The target is a DUF2087 domain-containing protein from Streptomyces: MSQNTDQPSAAARTHEPSDRTPRGVGDLFSGGRLVAIPRKAARREQLLAHLTETLFAPDREYSEPEVNDALRTVHEDCSALRRYLITSGHLTRTRDGSSYRRATTTR

The starting binder is an antibody Fv with heavy (VH) and light (VL) chains: VH: QVQLVQSGAEVKKPGASVKVSCKASGYTFTGAAIHWVRQAPGQGLEWMGWILQGEGFTNYAQKVQGRVTMTADTSTSTAYMDLRSLRSDDTAVYYCAREDDADNEIVWGQGTTVTVSS VL: DIVMTQTPLSLSVTPGQPASISCKSSQSLLDSNDDIDVYWYLQKPGQPPQLLIYEAHNRASGVPDRFSGSGSGTDFTLKISRVEAEDVGIYYCMQILVLPLTFGQGTKVEIK

Structure prediction before any mutation:
Amino acid sequence: MSQNTDQPSAAARTHEPSDRTPRGVGDLFSGGRLVAIPRKAARREQLLAHLTETLFAPDREYSEPEVNDALRTVHEDCSALRRYLITSGHLTRTRDGSSYRRATTTR
Amino acid sequence: QVQLVQSGAEVKKPGASVKVSCKASGYTFTGAAIHWVRQAPGQGLEWMGWILQGEGFTNYAQKVQGRVTMTADTSTSTAYMDLRSLRSDDTAVYYCAREDDADNEIVWGQGTTVTVSS
Amino acid sequence: DIVMTQTPLSLSVTPGQPASISCKSSQSLLDSNDDIDVYWYLQKPGQPPQLLIYEAHNRASGVPDRFSGSGSGTDFTLKISRVEAEDVGIYYCMQILVLPLTFGQGTKVEIK
């Protein structure tokens, strides 16, 4: 049922208007776990920005195992997420891969 | 099915601002993003930035950072790009393009010509 | 940023003859779903870009079968088996693996 009411909060249904309702990053998670890595760049960038903010502190170095451990708290394919975080510029790493850190500016 | 209709052509003087609109129809919002891409006369395509509708996440190309603001009004399904402090090299056709995670198409608007001349 | 490099930048073709356009990316465009995140567009004079090929080799709806895409990794090709007058315009490859979206320089196709 479409509600065009001036009604306030979550009247009635919740989801539907998939139609007009913006999607937040929370829609990508179930029980604290990422359901799937988004297939397209815009939603994936939204996810990557979120993961950077929630899992990695600024001005700290991480080893690759530490990065993997952090990513594994939200998704089993930590390698895919790690590659996206590097390719998108949210994380940087040394040439030999021994150290990772959060980029100083978001892309 | 899905269509993006942009506002009409604009002629501006250096130092002015322009606000281009991009109204979407024929789709349900499913996490779609609106990208803005411009094309100077005789040149290639240049990405300017994007906005994720609803949540207002934006990211701007370095070249226009500080001069551009992208917004969206979900009640009217309209995205806006406001470019300030215009210069002659901002003369271009400005396109909006919709990316939807749920399908493989990127739908483009018809383009808005912005001419900046003294 | 992922750099997309197109060759040639200009192509003059006799009607009915084949044409081939190359696009090279500075990084692999293979995504985590094993899809290849490169798209091909045709921009006819005075028009917005229109989609020809998505994910390297899939024709968009309504695109004639004389258009085909191929390639993997960092090397991609768009082929037109028989160029027609309506195929004139500028062809672009675009990557959509990560933001910012980036485009090849364009290949202008003309009839000679």

The site centres on target residues Pro38 to Gln46, where a loop runs into a helix and basic side chains flank the small Ala41 and Ala42. Target Arg23 and Gly24, and a helical patch around Tyr84, also contribute. Binder residues are labelled heavy or light, and numbering is sequential along each chain. All structures and effects on binding described here are computed, not measured.

## Design 1: heavy G54D/light N33W

The variant heavy G54D/light N33W shows a predicted gain in affinity and becomes the current lead. Light Asn33 only grazes the target loop, whereas tryptophan lies against target Ala36 and Arg39 and hydrogen-bonds to the Ile37 backbone. Heavy position 54 stays peripheral. The binder shifts, losing the light Glu55 salt bridge to target Lys40 and hydrogen bonds from heavy Asp101. The broad indole plausibly helps, but neither swap can be credited alone.

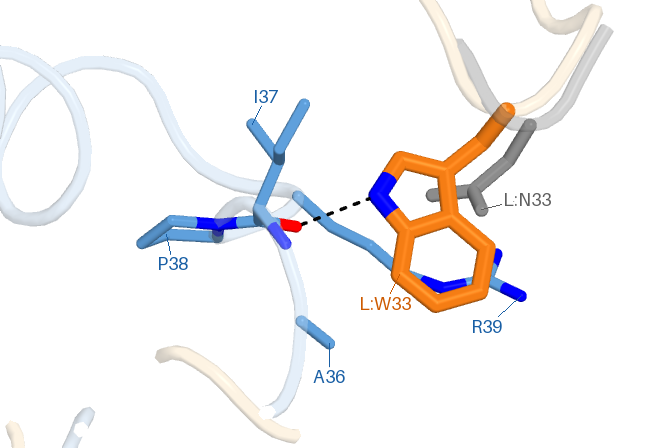
Light N33W near target Ala36 to Arg39, with the old binder laid onto the new pose, the old side chain gray, the new one orange and target residues blue. Dashes in these pictures mark polar contacts in a single prediction; some don't hold up in repeat predictions, and the text doesn't count them.

## Design 2: light Y39R

For light Y39R, the computed verdict is a large loss. The tyrosine makes marginal contact with target Lys40, and with arginine the complex cannot be modelled reliably. A positive charge beside this basic stretch may be repelled.

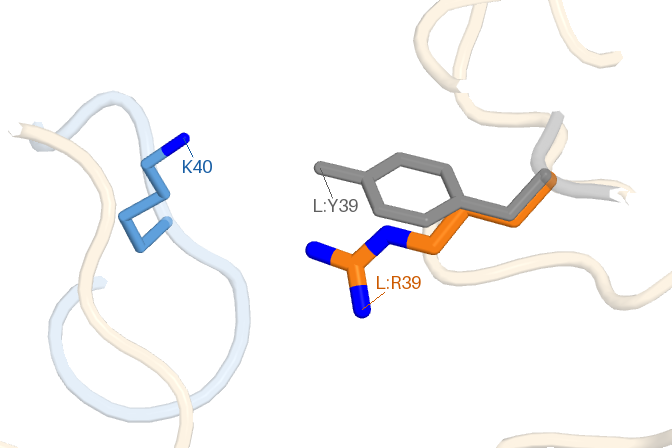
Light Y39R beside target Lys40, with the variant laid onto the earlier design's pose.

## Design 3: light Q27Y/S32G

According to the model, light Q27Y/S32G probably lowers affinity sharply. In the current lead, light Gln27 just reaches target Thr87, while light Ser32 rests against target Tyr84 and hydrogen-bonds to it through both backbone and side chain. The variant has no dependable placement. Glycine removes the hydroxyl and may loosen CDR-L1, although the bulky new tyrosine could also be responsible.

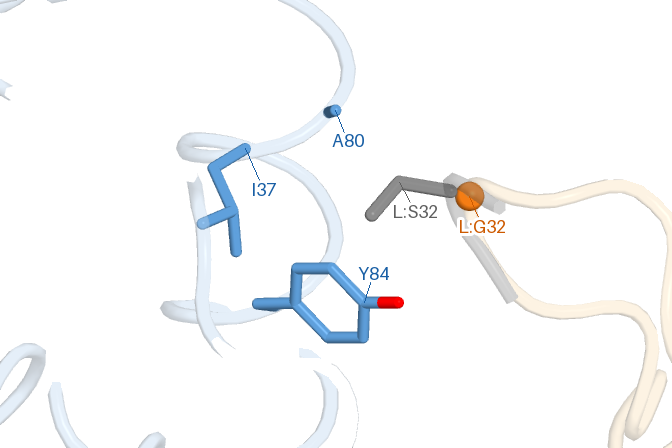
Light S32G with target Ile37, Ala80 and Tyr84.

## Design 4: light W33K

The variant light W33K shows a large predicted loss in affinity. The tryptophan's contacts with target Ala36 and Arg39 and its hydrogen bond to Ile37 give way to a faint touch on Ile37, and the binder moves. Lysine probably suffers from bringing a positive charge close to target Arg39.

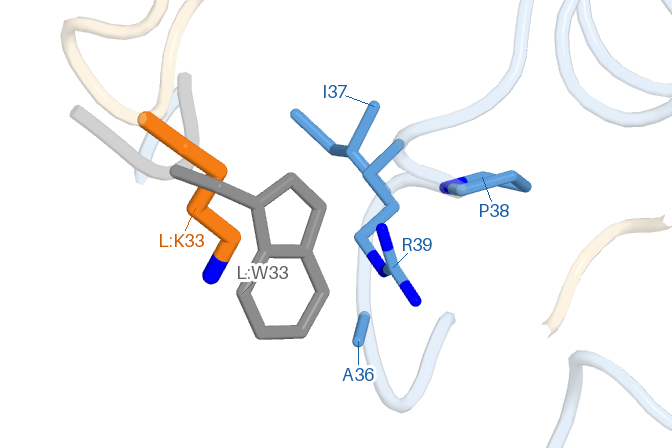
Light W33K with target Ala36 to Arg39.

## Design 5: light L99W

For light L99W, the modelled result is a large loss. The leucine sits against target Glu45, and the tryptophan variant yields no trustworthy complex. The likely explanation is too little room for an indole between CDR-L3 and the target helix.

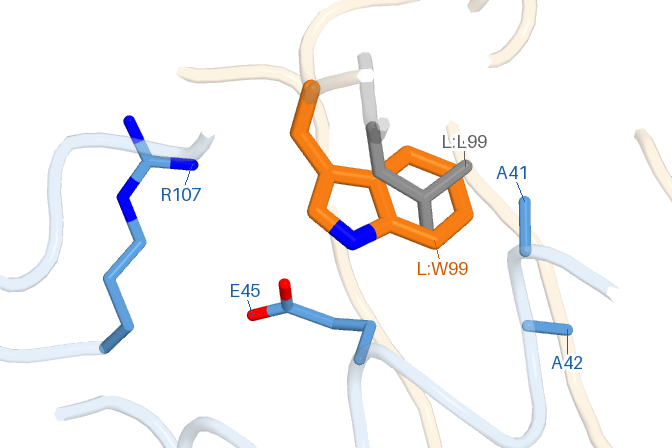
Light L99W near target Ala41, Ala42, Glu45 and Arg107, with the variant laid onto the earlier design's pose.

## Design 6: light D37N/L97F

The model suggests that light D37N/L97F lowers affinity. Neutralising light Asp37 removes its salt bridge to target Arg44. Light Phe97 keeps the leucine's backbone hydrogen bond to that arginine and spreads from target Tyr84 onto Arg83 and Thr87, but light Ser32 loses its hold on Tyr84. The added packing seems not to repay the lost polar contacts, though the effects of the two swaps cannot be separated.

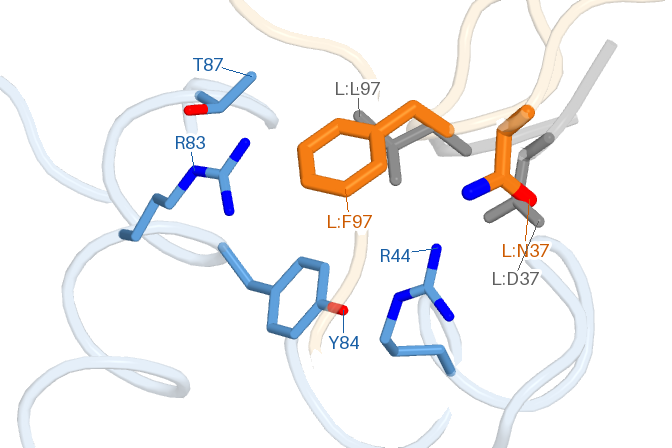
Light D37N/L97F with target Arg44, Arg83, Tyr84 and Thr87.

## Design 7: heavy D54A

The variant heavy D54A gives a computed loss in affinity. The aspartate only brushes target Arg23, and alanine makes no persistent contact. So small a difference does not explain the result, although longer-range attraction to the target's arginines may play a part.

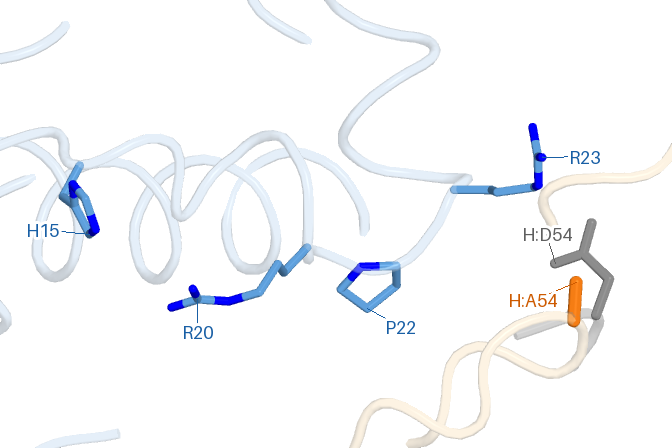
Heavy D54A with target His15, Arg20, Pro22 and Arg23.

## Design 8: light I96P

For light I96P, the predicted verdict is a large loss. The isoleucine lies just within reach of target Ala41 and Arg44, and with proline the binding arrangement becomes uncertain. Proline restricts the backbone and may distort CDR-L3, where the adjacent light Leu97 hydrogen-bonds to target Arg44 through its main chain.

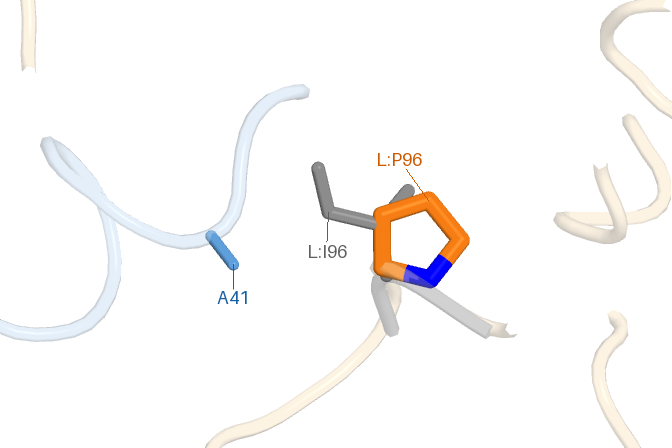
Light I96P beside target Ala41.

## Design 9: heavy W50F

According to the model, heavy W50F probably raises affinity greatly, and this design becomes the current lead. Both rings contact target Ala42 and Glu45, but the binder settles differently with phenylalanine. Heavy Asn59 gains a hydrogen bond to target Glu45, while heavy Glu99 and light Ile96 close onto target Ala41. The smaller ring appears to let the helix seat more snugly while preserving an aromatic surface for it.

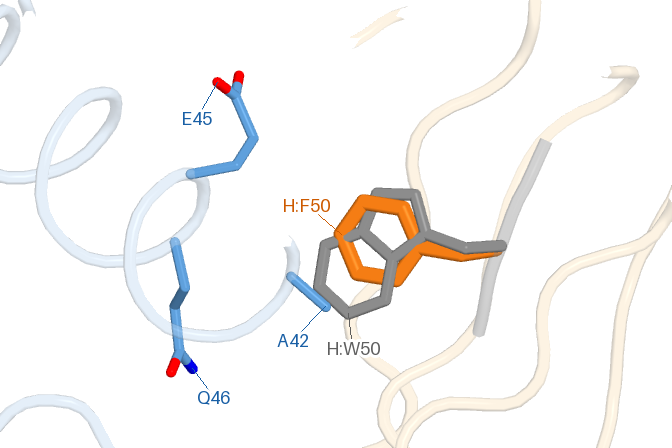
Heavy W50F with target Ala42, Glu45 and Gln46.

## Design 10: heavy L52S

The variant heavy L52S shows a predicted loss in affinity. Leucine covers target Ala42, Arg43 and Gln46, whereas serine scarcely reaches Gln46. The short polar side chain presumably leaves this face of the helix less well buried.

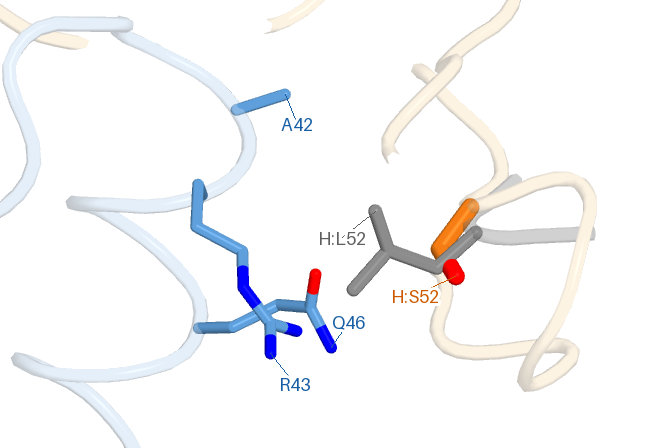
Heavy L52S with target Ala42, Arg43 and Gln46.

## Design 11: heavy E99D

For heavy E99D, the computed result is a large loss. Glutamate hydrogen-bonds to the backbone of target Ala41 and Ala42, at the start of the helix, where exposed amide groups suit a carboxylate. Aspartate, one methylene shorter, instead forms a salt bridge with target Lys40. The binder shifts, and the losses include the heavy Asn104 bond to target Lys40 and the light Asp37 bridge to target Arg44. Charge evidently cannot substitute for reach.

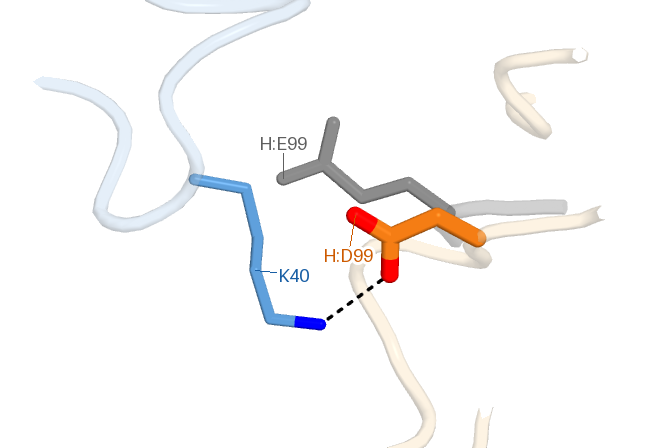
Heavy E99D beside target Lys40, with the old binder laid onto the new pose.

## Design 12: heavy D54A/light W33N

The model suggests that heavy D54A/light W33N leaves affinity about the same, so neither swap is kept. Heavy position 54 loses its contact with target Pro22. Light Asn33 still meets target Arg39 but lacks the tryptophan's contacts with Ala36 and Ile37. These changes do not explain a neutral result, particularly as heavy D54A alone is unfavourable in design 7. The value of both positions may depend on the pose adopted with heavy Phe50.

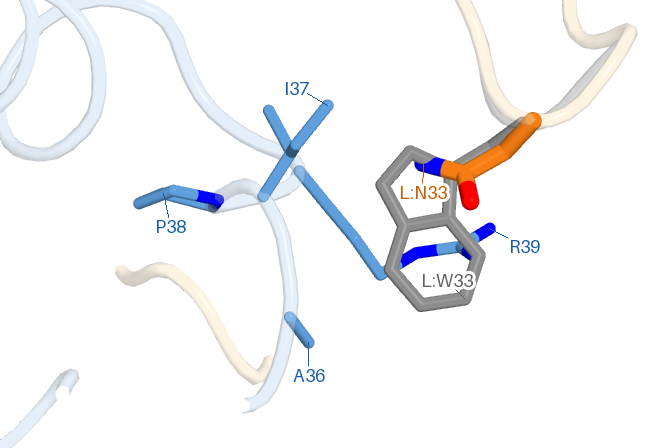
Light W33N with target Ala36 to Arg39.

## Design 13: heavy D103S

The variant heavy D103S shows essentially no change in predicted affinity, and the current lead stands. Either residue hydrogen-bonds to target Lys40 through its own backbone, which probably explains the tolerance. Elsewhere, light Trp33 trades its hydrogen bond for packing against target Ile37 and Pro38, and light Asp37 loses its bridge to target Arg44, with no evident net cost.

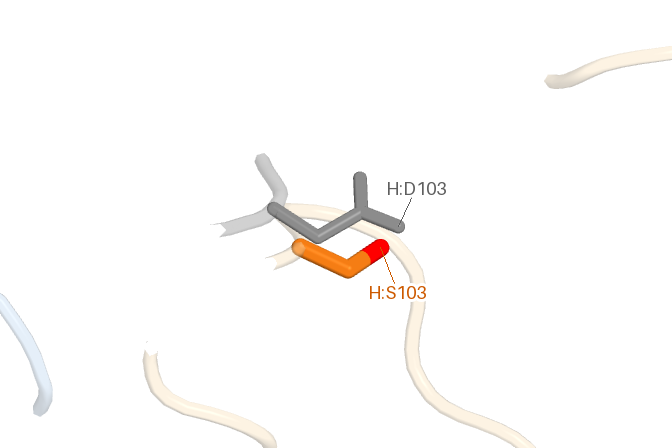
Heavy D103S, with no target residue near enough to be drawn.

## Design 14: heavy E99G

For heavy E99G, the modelled verdict is a large loss. Glycine keeps neither the glutamate's packing against target Lys40 and Ala41 nor its hydrogen bonds to the start of the helix. The binder moves, and heavy Asp103 and Asn104 release target Lys40. Together with the aspartate variant, this points to heavy Glu99 as an anchor for CDR-H3.

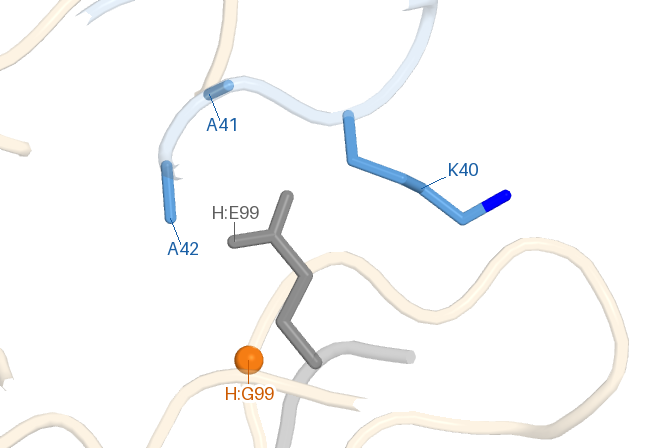
Heavy E99G with target Lys40, Ala41 and Ala42.

## Design 15: heavy E55D

According to the model, heavy E55D probably boosts affinity, and the swap is kept. Aspartate retains the salt bridge to target Arg43, the hydrogen bond to Gln46 and the contact with Gly24, while giving up Pro22, Arg23 and the bond to the Gly24 backbone. Heavy Asp54 now also pairs with target Arg43. The shorter side chain may allow the neighbouring carboxylates to converge on that arginine.

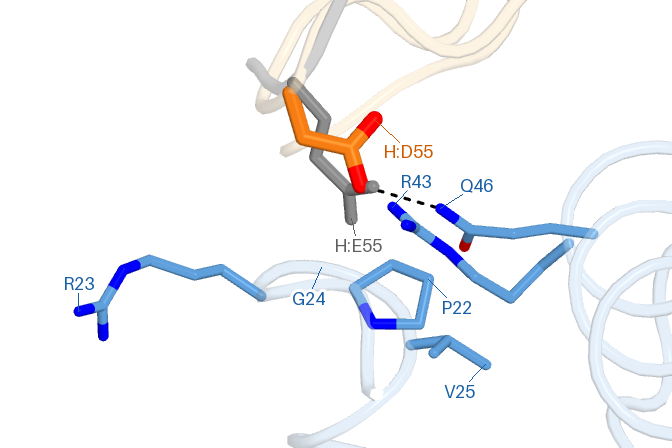
Heavy E55D with target Pro22 to Val25, Arg43 and Gln46.

## What the predictions favour

Design 15 is the best overall, carrying heavy W50F/G54D/E55D and light N33W, and is predicted to bind far better than the start: VH: QVQLVQSGAEVKKPGASVKVSCKASGYTFTGAAIHWVRQAPGQGLEWMGFILQDDGFTNYAQKVQGRVTMTADTSTSTAYMDLRSLRSDDTAVYYCAREDDADNEIVWGQGTTVTVSS VL: DIVMTQTPLSLSVTPGQPASISCKSSQSLLDSWDDIDVYWYLQKPGQPPQLLIYEAHNRASGVPDRFSGSGSGTDFTLKISRVEAEDVGIYYCMQILVLPLTFGQGTKVEIK

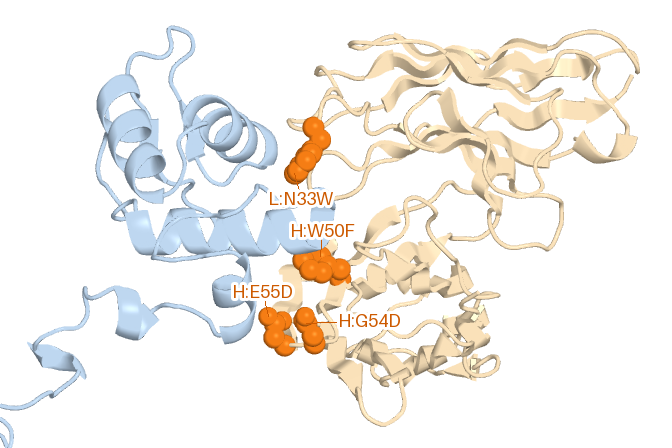
The final complex, with the target pale blue, the binder pale orange and side chains that differ from the start shown as orange spheres.

The predictions favour an acidic binder fitted closely around the helix that begins at target Ala41. Heavy position 99 calls for glutamate, long enough to reach the helix backbone, whereas heavy 55 does better with aspartate, joining heavy Asp54 at target Arg43. Against the helix face, moderately sized hydrophobic residues are preferred: phenylalanine over tryptophan at heavy 50, leucine over serine at heavy 52, and leucine over tryptophan at light 99.

On the light chain, the favoured arrangement keeps Ser32 and Leu97 against target Tyr84 and light Asp37 near target Arg44, though the evidence comes from paired swaps. Light 33 accommodates tryptophan, and apparently asparagine in at least one setting, while heavy 103 accepts aspartate or serine. The changes to avoid are positive charges at light 33 and 39, facing the target's basic loop, proline at light 96, and shortening of heavy Glu99.